The target is a DUF1636 domain-containing protein from Alphaproteobacteria.

Target sequence: MSESCRPRLIICTTCRAGHALEEGAATPGARLHAALERVIEDAGAPVELQATACLANCDRGCSGAIAMRGKWTYLLGLLSPEHAADLLAYSAAYAASASGTVLPSRRPASLQRMVMGRVPPLEPAR

Starting binder sequence: GKTYIIKETDKGFFIVDPRDRKLKIYRMYDEEMDEESFSVYSKNGDLLAVMSYDFAAKNIKKLKEKFKGMSKSEALNKVISLFLRIIELS

Predicted structure:
């Protein structure tokens, strides 16, 4: 069984961010996921992108999570499709941090308040 | 239905399950969120989760608005359970 050596960035693709959608329009969460696919591919970033549903409260922003073996797991909110590049930069800082901690002042400015919760590592790094 | 007792203190809340499970919930400053947060502990003292106060409060309010008759303790318990389940899925 291979272990993930990359951070896993999880995006809720059903998130409407409190917005009614026109026929055929992608949800804000789906748009964020697509934007992340592009920036990850363009940068060749070692990030595993994953779609899911029903992550968290979809008030005025998209929801997501970031996890990696041996690190804290963070629930993210207040996201939008315009945050894709910043979120990728954050994921690199997260991966470089032994515990996964990236204090607010060290996050991209647009993402300083995105953390809605955190859970201690469920498994050791090994 | 199950009955949970919630005690509110100047340091936070905790949930008492009379059957044998207890969570201790403290309202404390959290440097990673740079705000007041709820720290959720098992009865054995293990930290299970830290949750933004604003996130918890907003969701409790929304639950009580959507489900007439839901107590504050029921709403809080649902928010904690949802939060922990979402994190576990990741």
């Amino acid at each position: 069984m291979s272990e993930s050596c990359r951070p896993r960035l999880i995006i809720c693709t059903t998130c409407r961010a409190g917005h009614a959608l026109e026929e055929g329009a992608a949800t804000p969460g789906a748009r964020l996921h697509a934007a992340l696919e592009r920036v990850i591919e363009d940068a060749g970033a070692p990030v595993e992108l994953q779609a899911t549903a029903c992550l968290a409260n979809c008030d005025r922003g998209c929801s997501g999570a970031i996890a990696m073996r041996g690190k804290w797991t963070y629930l993210l909110g207040l996201l939008s499709p315009e945050h894709a590049a910043d979120l990728l930069a954050y994921s690199a800082a997260y991966a470089a941090s032994a515990s996964g901690t990236v204090l607010p002042s060290r996050r991209p400015a647009s993402l300083q308040r995105m953390v809605m919760g955190r859970v201690p590592p469920l498994e050791p790094a090994r | 239905g199950k009955t949970y007792i919630i005690k509110e203190t100047d340091k936070g809340f905790f949930i008492v399950d009379p059957r044998d499970r207890k969570l201790k919930i403290y309202r404390m400053y959290d440097e990673e969120m740079d705000e007041e947060s709820f720290s959720v502990y098992s009865k054995n003292g293990d930290l299970l989760a830290v949750m933004s106060y604003d996130f918890a409060a907003k969701n409790i309010k929304k639950l009580k608005e959507k489900f007439k008759g839901m107590s504050k303790s029921e709403a809080l318990n649902k928010v904690i359970s949802l939060f922990l389940r979402i994190i576990e899925l990741s």

None of these binders was made or tested, and all structures and binding effects are computed predictions.

## Round 1: I87F

I87F was a probable improvement in binding. In the binder's second helix, I87 had rested against the target's V119. The larger aromatic ring kept that contact and also reached target strand residues T73, Y74 and L75, which likely buried more nonpolar surface. Binder L47 also met the target's W72. The variant became the parent sequence.

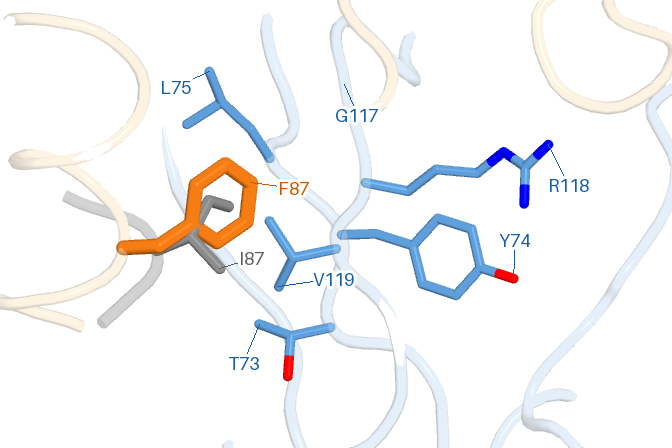
I87F near target T73, Y74, L75 and V119, with the old side chain gray, the new one orange and target residues blue. Each close-up shows one of several predicted models, with close polar atoms joined by dashes; some don't hold up in repeat predictions, and the text doesn't count them.

## Round 2: M33I/F87M

With M33I/F87M, the binder was predicted to grip the target better. Flexible M87 covered the same target residues as the phenylalanine, so that patch did not require a ring. In a binder loop, I33 kept methionine's contacts with target V115 and G117 but lost M116. Neighboring D34 gained a salt bridge and backbone hydrogen bond to target R113, and touched P104. Neither mutation could be credited alone, and both entered the parent sequence.

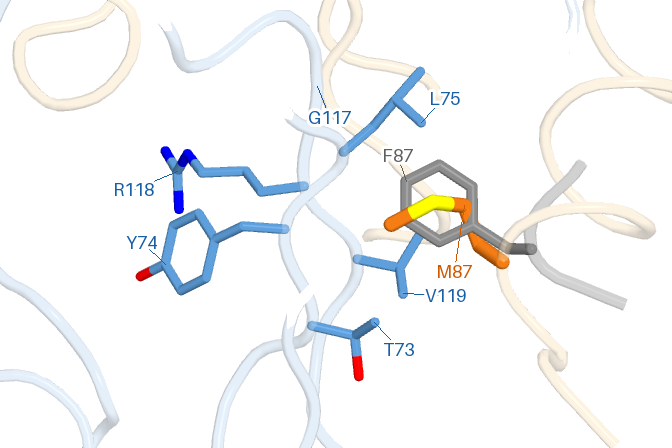
F87M beside target T73, Y74, L75 and V119.

## Round 3: Y26K

Under Y26K, the modelled interface became weaker. Neither side chain at this position in the binder's third strand made lasting contact with the target, yet binder M87 lost target Y74 and L75. The effect was presumably indirect, perhaps because tyrosine supported the binder's own fold. The parent sequence was kept.

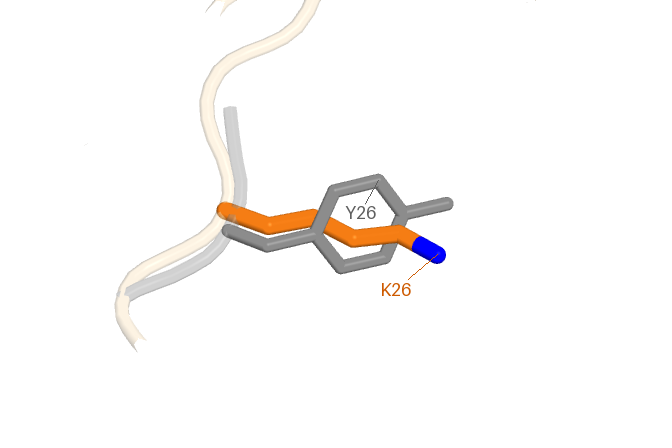
Y26K, with no target residue near enough to be drawn.

## Round 4: I33Y

The I33Y variant was predicted to bind far less strongly than the parent sequence, and was dropped. Tyrosine kept target V115 and added a hydrogen bond to R118, but lost G117. Along the same stretch of binder, E31 lost target L103, and D34 lost P104 and its backbone bond to R113. A site that had accepted methionine and isoleucine seemed ill suited to a bulky, rigid ring.

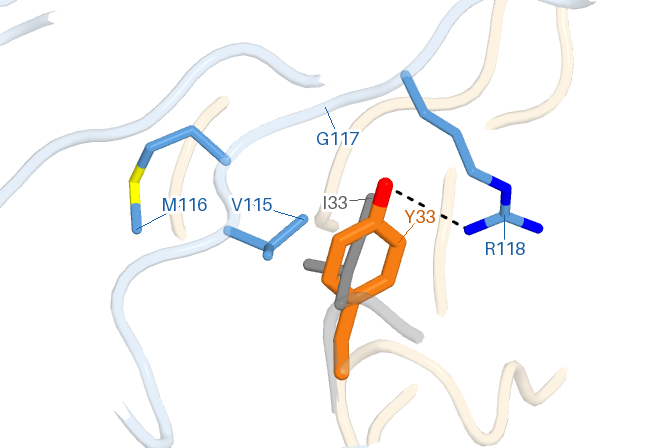
I33Y beside target V115, G117 and R118.

## Round 5: E32D/K62R

E32D/K62R was a probable impairment and was not kept. Binder loop residue E32 had hydrogen-bonded to target Y74 and T101, formed a salt bridge with R118 and made a backbone hydrogen bond to R107. The shorter aspartate held all of these partners except T101. In the binder's first helix, R62 preserved lysine's salt bridge to target D59. Lost reach at position 32 was a plausible cause, though the pair left that unsettled.

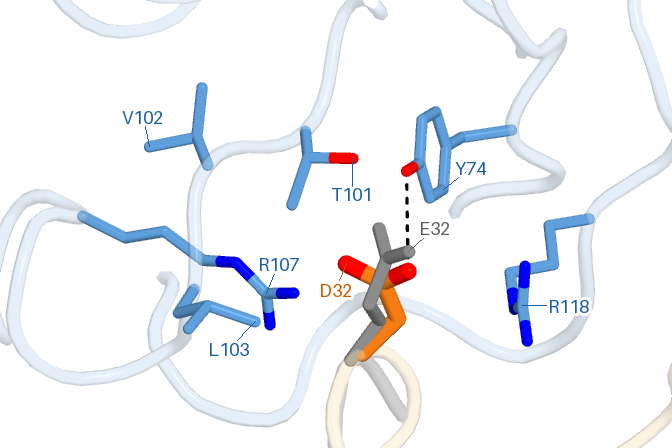
E32D among target Y74, T101, R107 and R118.

## Round 6: A49D/S52L

With A49D/S52L, the binder was expected to grip the target far worse. Both positions lay in the binder's fifth strand, where A49 had grazed target R118, V119 and P120, and S52 had paired backbone to backbone with M116. The variant could not be placed reliably on the target, so its contacts were unknown. Added charge or bulk may have disrupted the strand pairing. The parent sequence stayed.

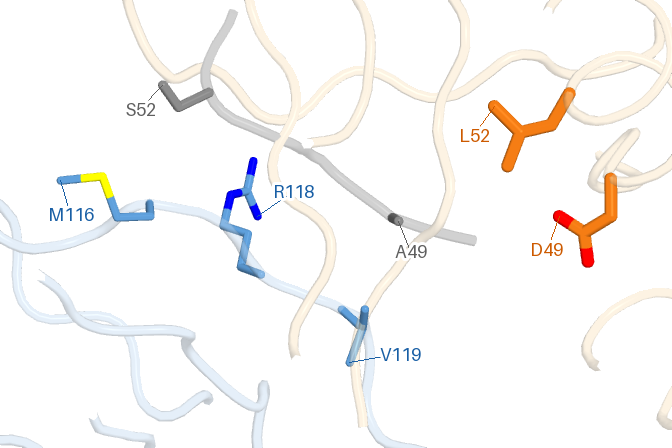
A49D/S52L laid onto the parent sequence's pose, near target M116, R118 and V119.

## Round 7: L47I/M51S

Under L47I/M51S, the predicted interface became much weaker, and the pair was discarded. In a binder loop, I47 still touched target W72, while S51, like methionine, only brushed target M116 and G117. However, the binder shifted on the target: its D34 lost both bonds to R113, and its F55 lost N57. A small polar residue at 51 may have left the fifth strand poorly supported, although L47I could also have contributed.

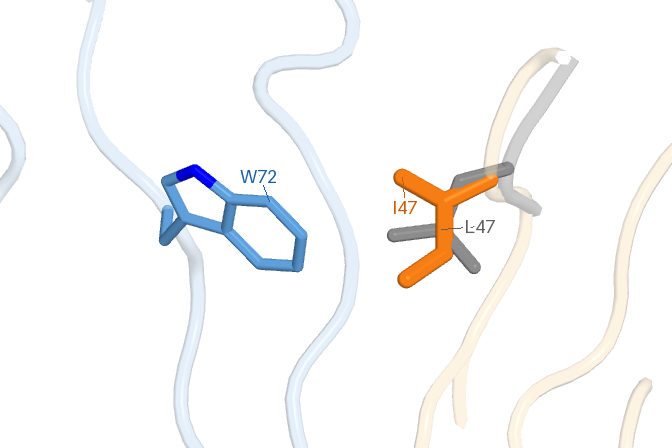
L47I beside target W72.

## Round 8: S52P

The S52P variant was predicted to bind much less strongly than the parent sequence. Proline still lay against target M116, but serine's backbone hydrogen bonding to it disappeared, and binder F55 lost target L75. Proline has no amide hydrogen to donate and restricts the backbone, which likely broke the pairing between binder and target strands. The mutation was rejected.

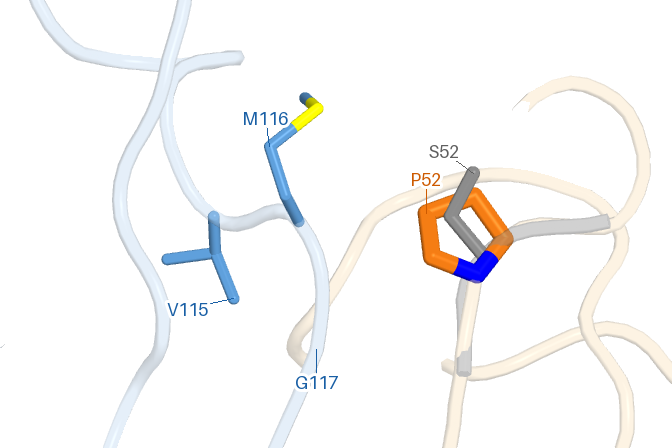
S52P beside target V115, M116 and G117.

## Round 9: E31D/F83W

E31D/F83W was a probable setback for binding and was not carried forward. In the binder's second helix, W83 kept phenylalanine's contacts with target L75, G117 and V119 and added R118, but nearby M87 lost target Y74. In the loop, the shorter D31 only skimmed target L103, against which glutamate had rested. Crowding by tryptophan, a looser loop, or both could have been responsible.

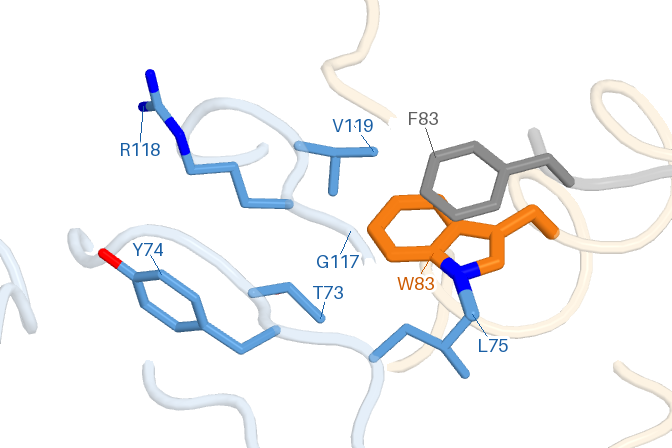
F83W among target L75, G117, R118 and V119.

## Round 10: L48M/V50E

With L48M/V50E, the binder's predicted grip was far worse. In the fifth strand, E50 kept valine's backbone pairing with target R118 and added a salt bridge to it, while position 48 remained marginal to target V119 and P120. Binder L89 lost target A65 and T73. The new charge pair did not rescue the variant, possibly because glutamate favors a strand less than valine does. Neither mutation was kept.

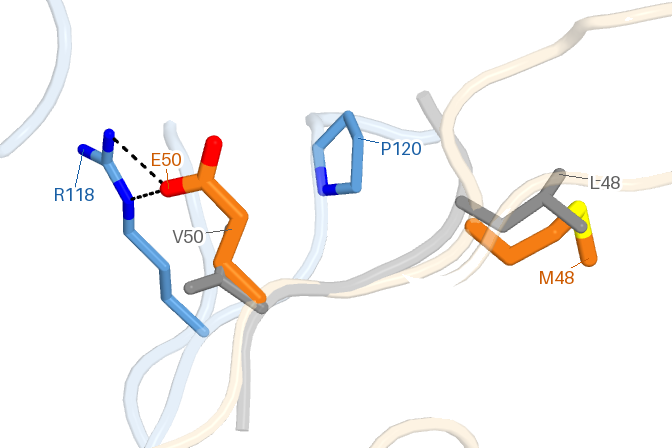
L48M/V50E near target R118 and P120.

## Round 11: V50K/K62R

Under V50K/K62R, the computed interface became weaker, leaving the parent sequence unchanged. Binder K50 retained the backbone pairing and reached target W72, but put a positive charge beside target R118. Binder R62 again bridged to target D59. Repulsion may have mattered, but both charges had now fared poorly at 50, hinting that valine's nonpolar, branched shape suited the site. Neither had been tested alone.

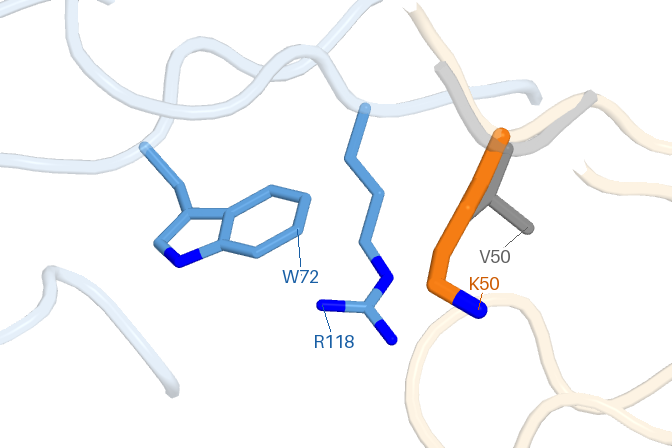
V50K near target W72 and R118.

## Round 12: E32N/K58W

The E32N/K58W variant was predicted to bind less strongly than the parent sequence and was set aside. Short, neutral N32 kept its bonds to target Y74 and R107 but lost T101 and the R118 salt bridge. In the binder's first helix, W58 lay against target R60, replacing a lysine that had faced it with like charge. Any relief of that repulsion was apparently outweighed.

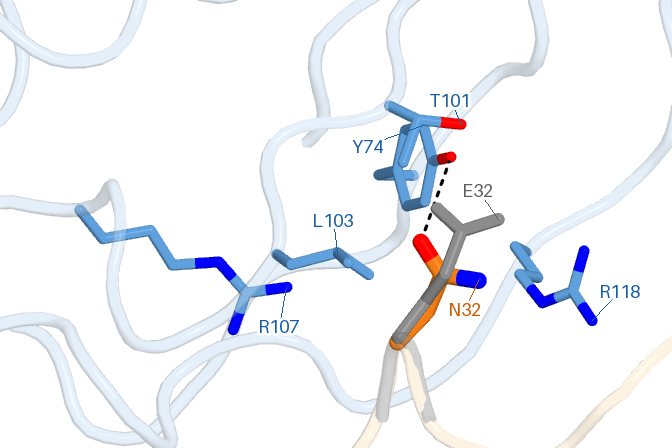
E32N among target Y74, T101, R107 and R118.

## Round 13: L48V

L48V was a probable wash for binding. Both side chains only brushed target V119 and P120, so this end of the binder's fifth strand seemed to tolerate a smaller hydrophobic residue. Binder L89 lost its backbone bond to target R8 and its contact with T73, at no evident cost. The parent sequence kept leucine.

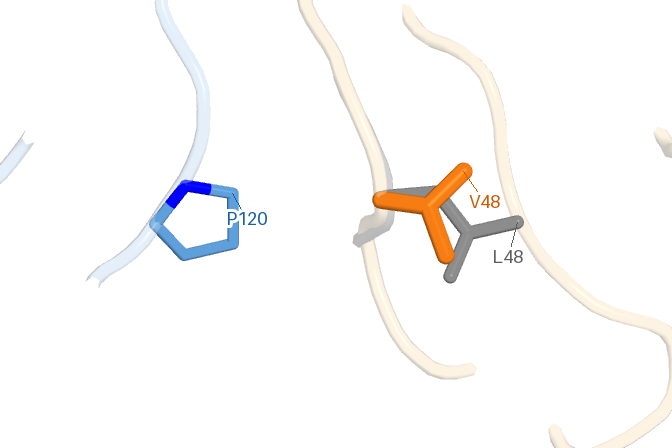
L48V near target P120.

## Round 14: E31M

With E31M, the binder was predicted to hold the target far less well. Methionine, although nonpolar, made only glancing contact with target L103, where glutamate had sat closely. Farther away, binder K62 lost its salt bridge to target D59, and M87 lost target Y74 and L75. Glutamate may have helped position the loop, but the local contacts did not explain so large a drop. E31 was retained.

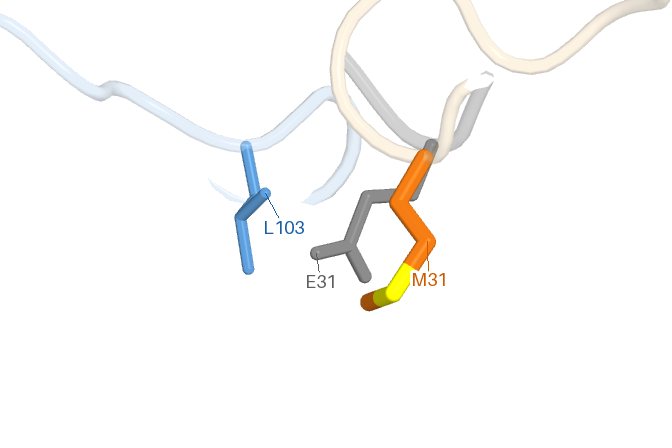
E31M beside target L103.

## Round 15: N59L

Under N59L, the modelled interface weakened. In the binder's first helix, asparagine had just grazed target A56, and leucine did little more against A56 and N57. Binder I86 gained target L75, while M87 lost Y74 and L75. The added hydrophobic group apparently found no pocket to fill, and it was not kept.

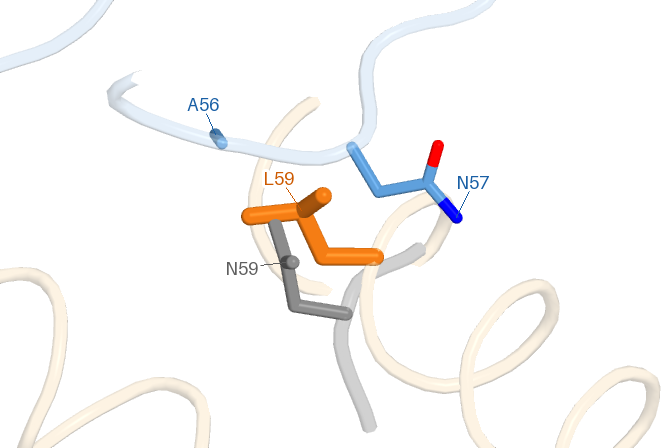
N59L near target A56 and N57.

## Round 16: N59I

The N59I variant was expected to bind less strongly than the parent sequence. Isoleucine had no persistent target contact, and binder L82 lost target A56 while M87 lost L75. Together with the leucine result, this suggested that a polar residue suited this peripheral position better than an aliphatic one. N59 stayed.

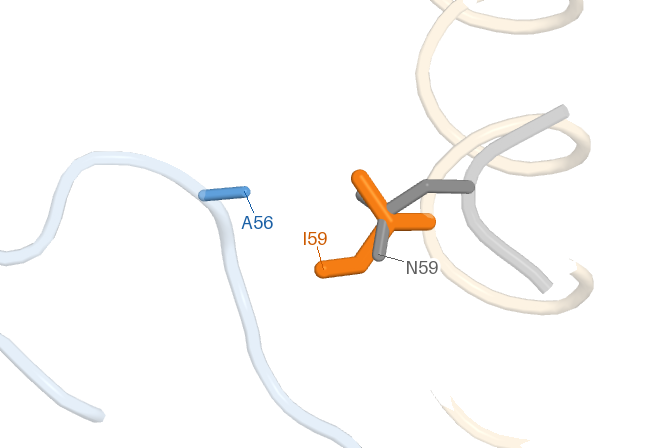
N59I near target A56.

## Round 17: E32Q/D34H

E32Q/D34H was a probable large impairment and was discarded. Binder Q32 had glutamate's length and still touched target T101, but lost the hydrogen bond to it and the salt bridge to R118. In the binder's fourth strand, H34 lay against target P104 and R113 without aspartate's salt bridge to R113. Removing negative charge from this arginine-rich surface was the likely cause, though each mutation's share was unknown.

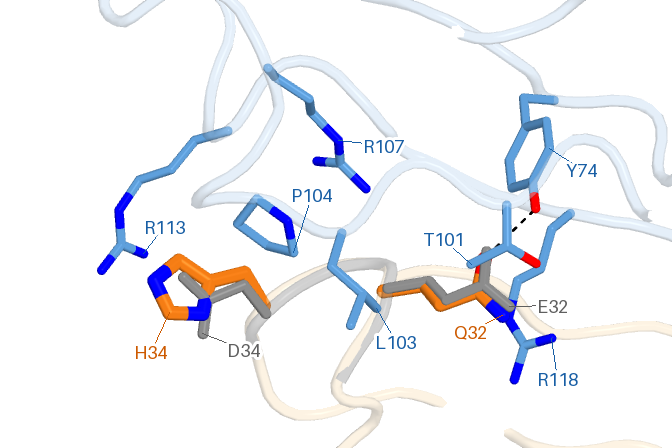
E32Q/D34H among target Y74, T101, P104, R113 and R118.

## Round 18: M51I

With M51I, the binder was predicted to grip the target better. Isoleucine, like methionine, only brushed target M116 and G117, but neighboring S52 gained a hydrogen bond to the backbone of M116. Binder D34 lost its backbone bond to target R113. A branched hydrophobic residue may have steadied the fifth strand, consistent with the poor showing of the variant containing S51. This became the parent sequence.

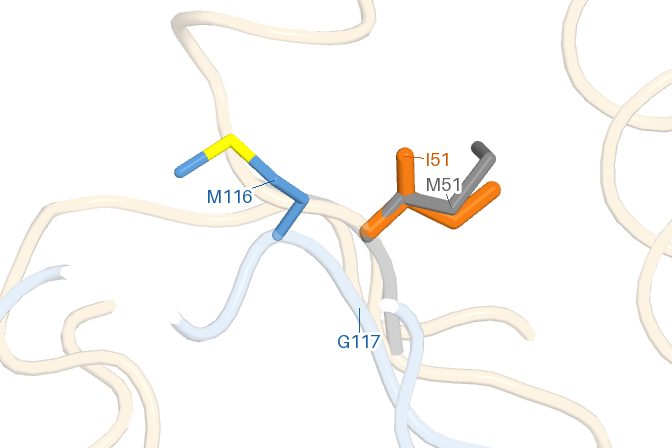
M51I beside target M116 and G117.

## Round 19: E32D

Under E32D, the predicted interface became weaker. Aspartate kept its bonds to target Y74 and R118 and added a salt bridge to R107, but again lost T101. Binder E31 also lost target L103, and L89 lost I10 and A65. Tested alone, this mutation suggested that charge was insufficient without glutamate's reach. The parent sequence was kept.

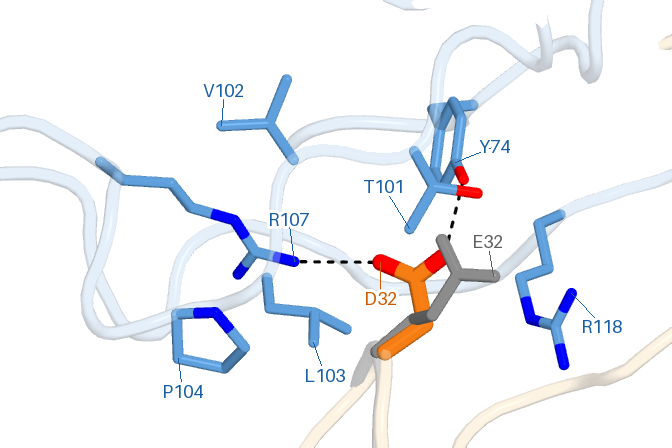
E32D among target Y74, T101, R107 and R118.

## What the predictions favored

The best design was the round 18 variant, which differed from the start by M33I/M51I/I87M. It was predicted to bind far better than the starting binder, with a confidently modelled interface.

Final binder sequence: GKTYIIKETDKGFFIVDPRDRKLKIYRMYDEEIDEESFSVYSKNGDLLAVISYDFAAKNIKKLKEKFKGMSKSEALNKVISLFLRIMELS

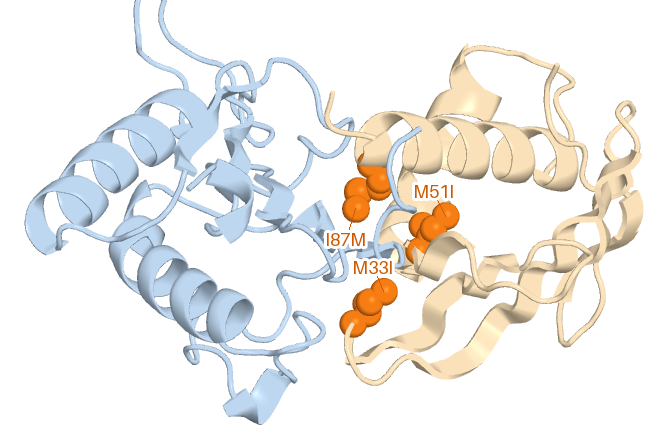
The final complex, with the target pale blue, the binder pale orange and the side chains changed from the start as orange spheres.

The predictions favored a binder strand paired with the target's M116 to R118, using V50 and S52 for backbone hydrogen bonds and isoleucine between them. Proline at 52 was strongly disfavored, and variants with charge at 49 or 50, or leucine at 52, also fared poorly, though each carried a second mutation.

The target's patch around T73, Y74, L75 and V119 favored nonpolar cover from binder F55, F83 and position 87, where phenylalanine and methionine both reached farther than isoleucine. Its arginine-rich surface favored acidic residues at binder positions 30 to 32 and 34, notably E32, which had both the charge for target R118 and the length to hydrogen-bond to T101. Position 33 suited an aliphatic side chain against target V115, and tyrosine there was costly.

At the margins, the predictions favored keeping binder K62 opposite target D59, retaining Y26 and E31, and avoiding leucine or isoleucine in place of N59. An extra salt bridge or a larger side chain was not enough when the surrounding contacts suffered.